# Editing a nanobody against a bacterial endonuclease

A tyrosine on a β-strand of the target, a bacterial endonuclease, sits at the centre of this binding site. It offers a nanobody both a broad ring to cover and a chance to hydrogen-bond, with charged residues and helical leucines nearby.

Target sequence: MFYVYVLQSLKNGRLYTGSTNNLERRLSEHNAGQSKYTKHTAPFELVYKEVYNTRVDAFKREMFLKTGKGRDEIKKLLQAAVIQW

Starting nanobody: EVKLVESGGGLVQPGGSLRLSCAASGSRRLFINMGWYRQTPGKQRDLVADISALLITLYGDSVKGRFTISRDNTKNTVYLQMNSLKPEDTAVYYCYGAFSLYDEYWGQGTQVTVSS

This is the structural model for those sequences.
């Protein structure tokens, strides 16, 4: 299985999108400062994920989520995450 | 307290259909993933289907094409439409919802039995 994920920095609130075949290990790597793009903003929390059967489909979705439209979808989701009752 | 409650299980003949529902209560927070696992005695839980908050779906190989997962984010509810049921689909079906990687909740399960 492959995952497309969005992390939020607990340090500055910025969002980071990626993909992996092992989400737990990847989050641990980010939180241990083992990625040049995220080492200065650890620790992170997982705020969104999607699951795929193939690496190609996960990568295609990751690329979309890094576009302006994809970022807008994620922002709208996170703003609407509290269900009103 | 966050609770997940399954409904819609039961006894059905081979080739029949069932619709499972699972509703969340006790939280205003939207699950980032919801879905279904199933378990037969003596075995580990197997993924049946997963659906993200943006409605991206994944199915287990044995149910793809026969089962359809959906969700209503306004009700924090997930559904499983099970068509063309087979005896090997007999199991306890567990609903789950996740707020994050380590923040998961599980229902108590509903029995689905497919038998002549």
């Amino acid at each position: 299985m492959f995952y497309v994920y969005v992390l939020q920095s607990l340090k500055n609130g910025r969002l980071y999108t990626g993909s992996t075949n092992n989400l737990e290990r990847r989050l641990s790597e980010h939180n241990a400062g083992q990625s040049k793009y995220t080492k200065h903003t650890a620790p992170f929390e997982l705020v969104y994920k999607e699951v795929y059967n193939t690496r190609v489909d996960a990568f295609k979705r990751e690329m979309f989520l890094k576009t302006g439209k994809g970022r807008d979808e994620i922002k709208k989701l996170l703003q609407a995450a509290v269900i009103q009752w | 307290e966050v609770k997940l409650v399954e409904s819609g299980g039961g006894l059905v003949q081979p080739g029949g259909s069932l619709r499972l529902s699972c509703a969340a209560s006790g939280s205003r927070r939207l699950f980032i993933n919801m879905g279904w696992y199933r378990q037969t005695p003596g075995k580990q839980r197997d993924l049946v289907a997963d659906i993200s908050a943006l409605l991206i779906t994944l199915y287990g190989d044995s149910v793809k094409g026969r089962f359809t997962i959906s969700r209503d984010n306004t009700k924090n509810t997930v559904y499983l439409q099970m068509n063309s049921l087979k005896p090997e689909d007999t199991a306890v079906y567990y609903c789950y919802g996740a707020f994050s990687l380590y923040d998961e909740y599980w229902g108590q399960g509903t029995q689905v039995t497919v038998s002549s």

Residues are numbered sequentially along each chain, not by an antibody scheme. At the start, binder Ile32 in the first binding loop (CDR1) and Ser52 and Leu54 in CDR2 surround that tyrosine, Tyr48, while CDR3 reaches target Leu23 and Glu24.

Each mutant is compared with the template, meaning the best design so far. However plausible they look, all structures and outcomes here are computed, not measured.

## R28S + S52T

Binder Arg28 in CDR1 only grazes the target's C-terminal end, whereas Ser52 rests against target Tyr48 and hydrogen-bonds to it. With serine and threonine in their respective places, the mutant scores far below the template.

No reliable binding pose emerges. Threonine's extra methyl group may crowd the tyrosine, though either edit could be responsible. The starting design remains the template.

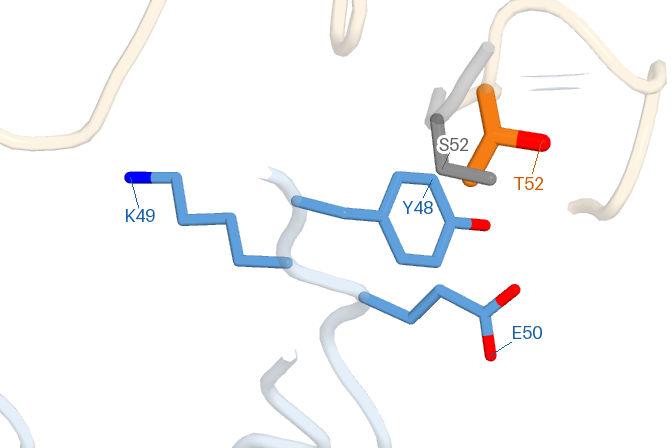
S52T beside target Tyr48, Lys49 and Glu50, with the old side chain gray, the new one orange and target residues blue. Throughout, dashed lines are the polar contacts of just the one model drawn; only those that persist from model to model count as bonds in the text.

## A98Q

Glutamine replaces binder Ala98, a CDR3 residue with no lasting target contact. The modelled interface improves, and this mutant becomes the template.

Gln98 hydrogen-bonds to target Lys49, probably because its longer, polar side chain spans a gap that alanine cannot. Binder Asn33 gives up its bond to that lysine's side chain but keeps one to its backbone, and binder Ser100 gains a hydrogen bond to the backbone of target Leu46.

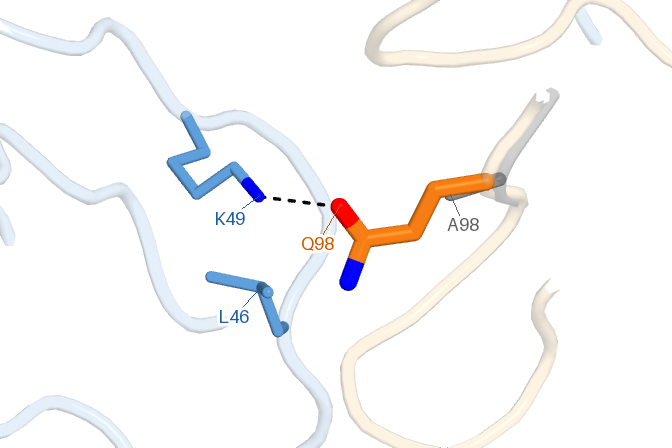
A98Q with target Leu46 and Lys49.

## R28W + A53Y

Two aromatic residues enter the binder, replacing Arg28, which now leans on target Trp85, and CDR2's Ala53, which touches target Leu77. The pair is predicted to be severely damaging and is dropped.

The nanobody can no longer be placed with confidence. A tyrosine may not fit where alanine's methyl group meets the helix, but the tryptophan's share of the effect is unknown.

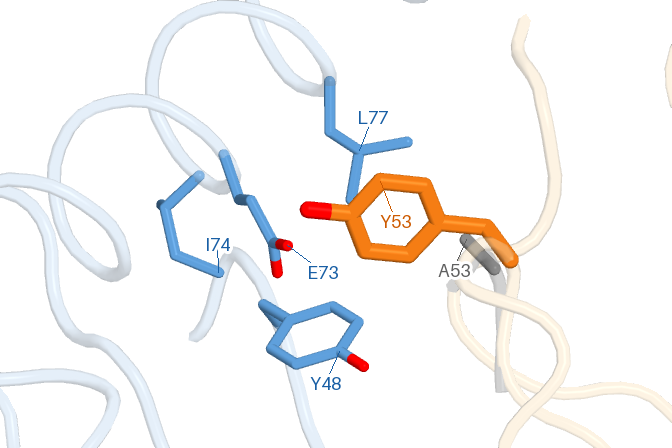
A53Y laid onto the template's pose, near target Tyr48, Ile74 and Leu77.

## L54V

Binder Leu54 bridges target Tyr48 on the strand and Leu77 on the helix. Shortening it to valine is predicted to destabilize the complex greatly, so leucine stays.

This single edit leaves no convincing pose. Valine is also hydrophobic, but it branches closer to the backbone and probably cannot cover both partners. Shape appears to matter here as well as chemical class.

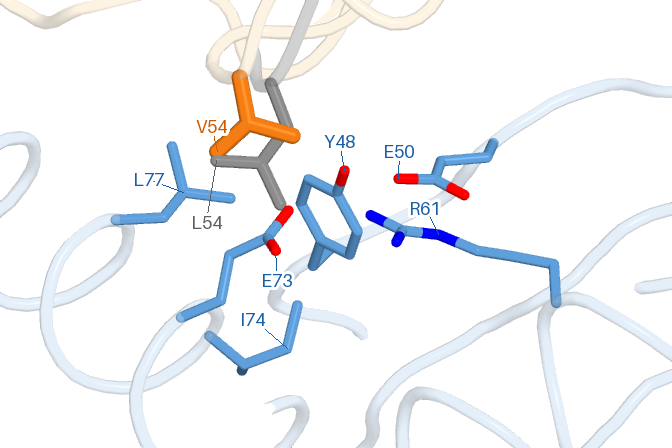
L54V among target Tyr48, Glu50, Ile74 and Leu77.

## D50L + S52G

In CDR2, leucine replaces Asp50, which brushes target Val51, and glycine replaces Ser52, the hydrogen-bond partner of target Tyr48. The modelled interface deteriorates sharply, and neither edit is kept.

The binding geometry becomes uncertain. Glycine removes the serine hydroxyl and may loosen the loop, while leucine swaps a charge for hydrophobic bulk. Either could contribute.

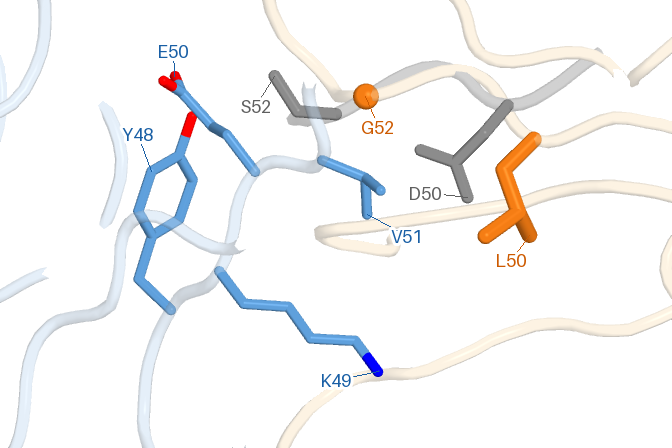
S52G and D50L along target Tyr48, Lys49, Glu50 and Val51.

## L58T + Y102V

Binder Leu58 in CDR2 lies across target Val51, Tyr52 and Asn53, and Tyr102 in CDR3 touches and hydrogen-bonds to target Glu24. Changed to threonine and valine respectively, they give a mutant that scores far below the template and is set aside.

There is no trustworthy pose to inspect. Threonine brings a hydroxyl to a largely nonpolar contact, and valine cannot hydrogen-bond to the glutamate, but the pairing hides which change matters.

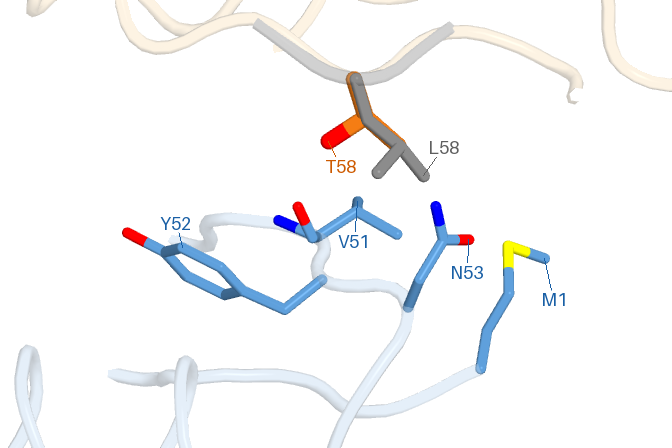
L58T superimposed on the template's pose, with target Met1, Val51, Tyr52 and Asn53.

## L58V + F99L

The same Leu58, resting on target Val51, Tyr52 and Asn53, now becomes valine, while CDR3's Phe99, in faint contact with target Leu46, becomes leucine. Together the edits are predicted to be advantageous, and both join A98Q in the template.

Val58 still covers Val51 and Tyr52, and Leu99 has no persistent partner. Binder Ser52 gains contact with target Glu50, and binder Ala53 with target Tyr48, although the hydrogen bond from Ser100 disappears. A smaller residue that stays nonpolar may let CDR2 settle closer to the strand, but neither edit can be credited alone.

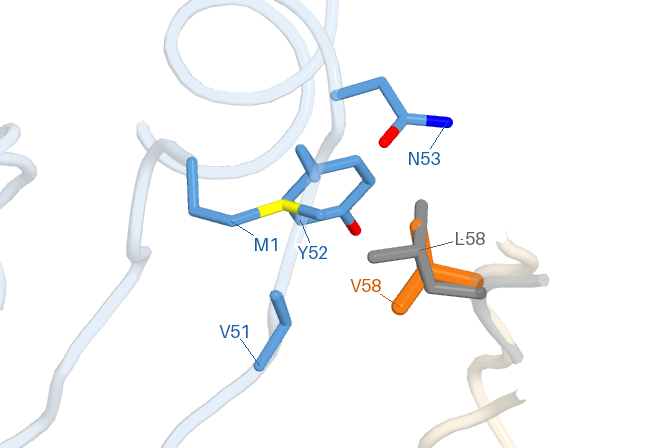
L58V facing target Met1, Val51, Tyr52 and Asn53.

## I32H

Histidine takes the place of binder Ile32, which nestles against target Leu46 and Tyr48. The edit is predicted to be highly damaging, and the template keeps isoleucine.

His32 still meets Tyr48 but loses Leu46, and binder Ala53 slips off Tyr48. A flat, polar ring seems a poor substitute for an aliphatic side chain on this patch, with effects that spread to the neighbouring loop.

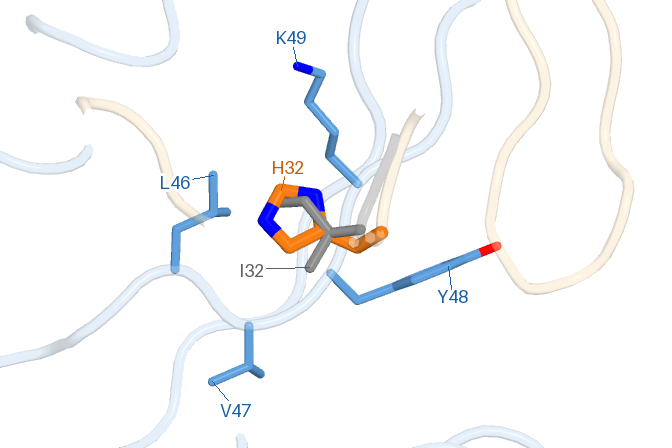
I32H next to target Leu46, Val47, Tyr48 and Lys49.

## L30R

Binder Leu30 in CDR1 sits against target Ala81. Arginine here is predicted to be tolerated, scoring about level with the template, which stays as it is.

Arg30 touches target Leu77 and Ala81, hydrogen-bonds to the backbone of Leu77 and Ala80, and forms a main-chain bond with Ala81. Meanwhile, binder Arg29 loses its salt bridge to target Glu45. The gains and the loss may cancel, which is why an edit's neighbours deserve a look too.

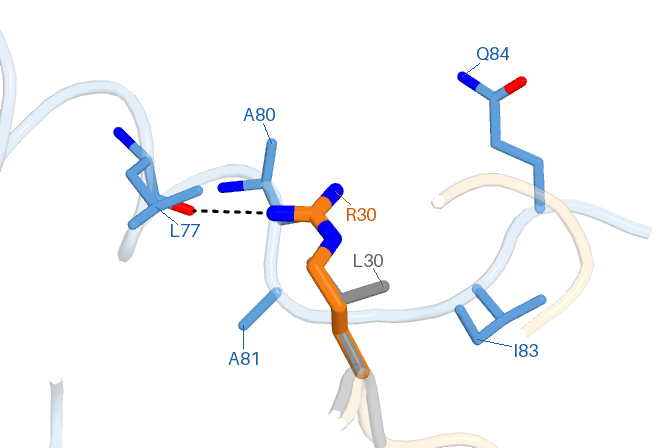
L30R near target Leu77, Ala80 and Ala81.

## S52H + Y59Q

Histidine replaces binder Ser52, which hydrogen-bonds to target Tyr48 and also touches Glu50. Glutamine replaces CDR2's Tyr59, whose backbone bonds to target Asn53. This combination is predicted to destabilize the complex severely and is discarded.

No dependable pose is found. Threonine, glycine and histidine at position 52 have all accompanied large setbacks, suggesting a need for both small size and a hydroxyl. Each came with a second edit, however.

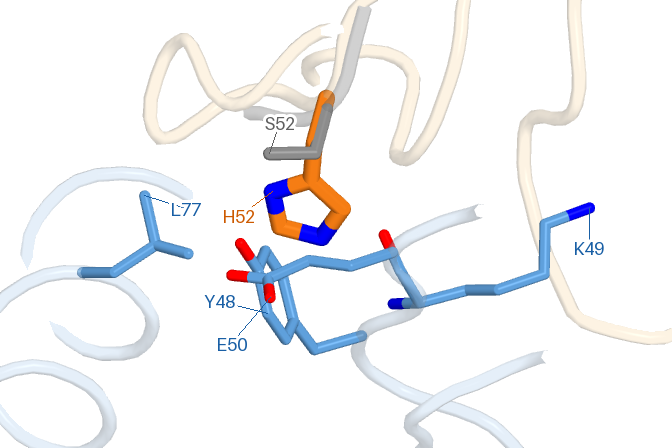
S52H placed on the template's pose, with target Tyr48, Glu50 and Leu77.

## L30I + V58T

Binder Leu30, on target Ala81, becomes isoleucine, and binder Val58, on target Val51 and Tyr52, becomes threonine. The result scores far below the template, so both edits are left behind.

The nanobody's position is again unresolved. Threonine is nearly the shape of valine, so burying its hydroxyl is a plausible cost shared by both Thr58 mutants. Isoleucine's different branching could also disturb CDR1.

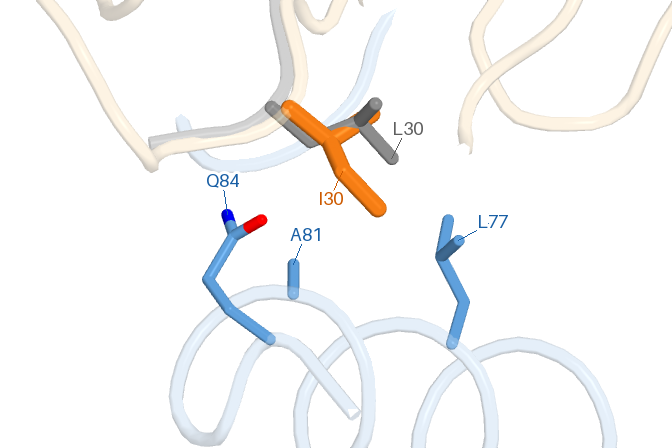
L30I overlaid on the template's pose, beside target Leu77, Ala81 and Gln84.

## Y102R

Arginine replaces binder Tyr102, which lies against target Glu24 and hydrogen-bonds to it. The mutant scores about the same as the template, and tyrosine is retained.

Despite the opposite charges, Arg102 forms no salt bridge with Glu24, nor any other stable contact. The tyrosine's interaction thus seems to contribute little, perhaps because water serves the glutamate about as well.

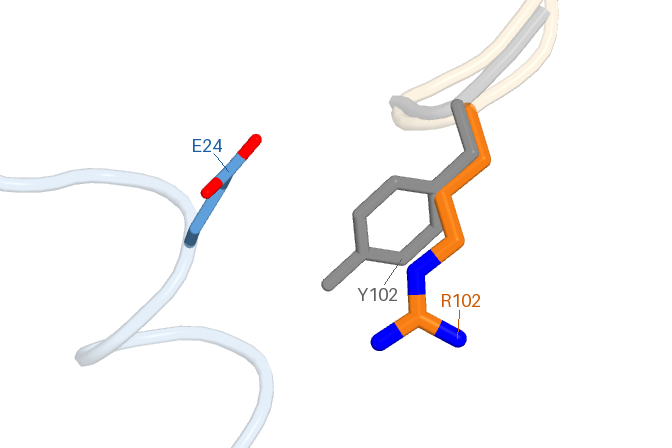
Y102R with target Glu24.

## N33M

Binder Asn33 in CDR1 touches target Lys49 and hydrogen-bonds to its backbone. With methionine there, the modelled interface deteriorates badly, and the edit is not carried forward.

Met33 keeps the contact but loses the hydrogen bond. Covering a backbone polar group without giving it a partner is generally costly, and that is the likely problem here.

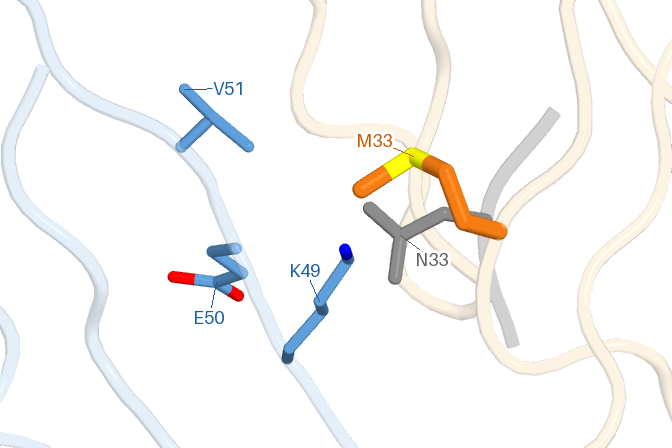
N33M alongside target Lys49, Glu50 and Val51.

## I32T + L54Y

Threonine replaces binder Ile32, which contacts target Leu46 and Tyr48, and tyrosine replaces binder Leu54, which contacts Tyr48 and Leu77. These edits are predicted to be very damaging, leaving the template unchanged.

No credible pose remains. Threonine offers less nonpolar surface, and tyrosine may overfill the space between strand and helix. Their effects cannot be separated, though both positions are also sensitive to single edits.

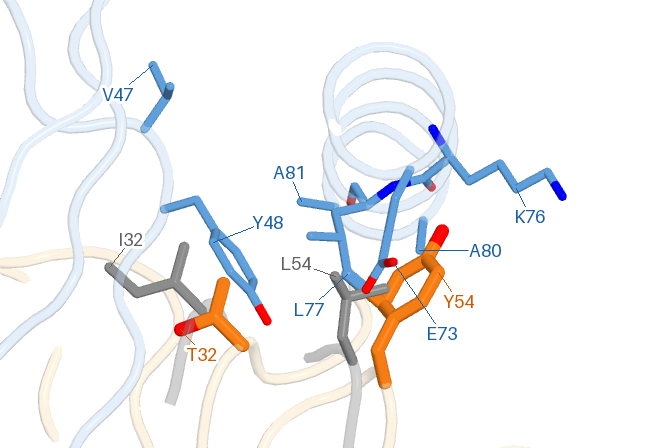
L54Y and I32T around target Val47, Tyr48, Glu73 and Leu77.

## R28K

Binder Arg28, which in this template skims target Ala81 and Gln84, becomes lysine. The exchange is predicted to be neutral and is not adopted.

Lys28 makes only a glancing contact with target Trp85. Keeping the positive charge at a loosely engaged edge position probably changes little.

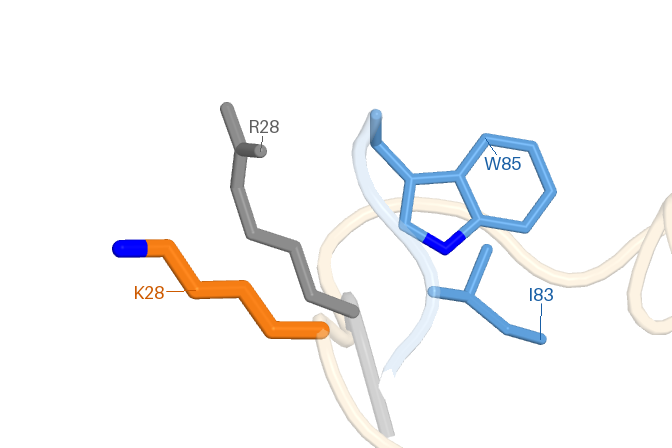
R28K near target Ile83 and Trp85.

## I56L

Leucine replaces binder Ile56, a CDR2 residue that fits against target Glu50, Tyr52 and Arg61. This mutant scores below the template, so isoleucine stays.

Leu56 keeps Glu50 and Arg61 but loses Tyr52, while binder Val58 picks up target Met1. Moving the side chain's branch point apparently sacrifices more at the tyrosine than the new contact returns.

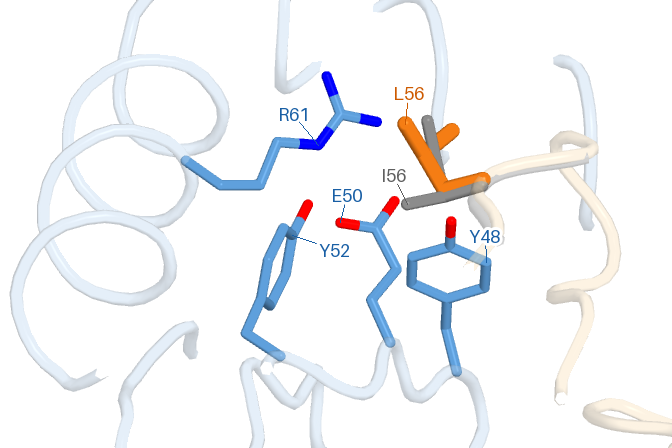
I56L among target Tyr48, Glu50, Tyr52 and Arg61.

## The final design: L58V + A98Q + F99L

The best design overall carries these three edits and scores far above the starting nanobody. Confidence in its predicted interface is moderate.

Final sequence: EVKLVESGGGLVQPGGSLRLSCAASGSRRLFINMGWYRQTPGKQRDLVADISALLITVYGDSVKGRFTISRDNTKNTVYLQMNSLKPEDTAVYYCYGQLSLYDEYWGQGTQVTVSS

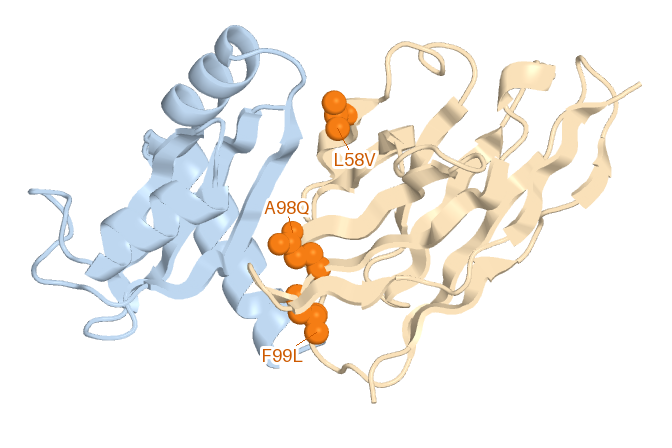
The final complex, with the target pale blue, the binder pale orange and the side chains changed by L58V + A98Q + F99L as orange spheres.

## What this target wants from a binder

The predictions favor a closely fitted aliphatic surround for target Tyr48, with binder Ile32 reaching to Leu46 and binder Leu54 to Leu77. Small residues at binder positions 52 and 53, serine and alanine, also appear preferable, although that evidence comes from paired edits. Further along the strand, target Tyr52 is best served by binder Ile56 and a compact nonpolar residue such as Val58, whose benefit is seen only together with Leu99.

The favored polar contacts centre on target Lys49, with one binder amide, Asn33, bonding to its backbone and another, Gln98, to its side chain. The rim is more forgiving: lysine at binder position 28 and arginine at 30 or 102 are predicted to be tolerated, without gain.

The predictions argue against bulky rings in the CDR2 contact patch, polar residues at binder positions 32 and 58, and loss of the hydrogen bond from Asn33. Even conservative swaps at binder positions 54 and 56 are predicted to weaken binding, so the length and branching of those side chains are worth preserving.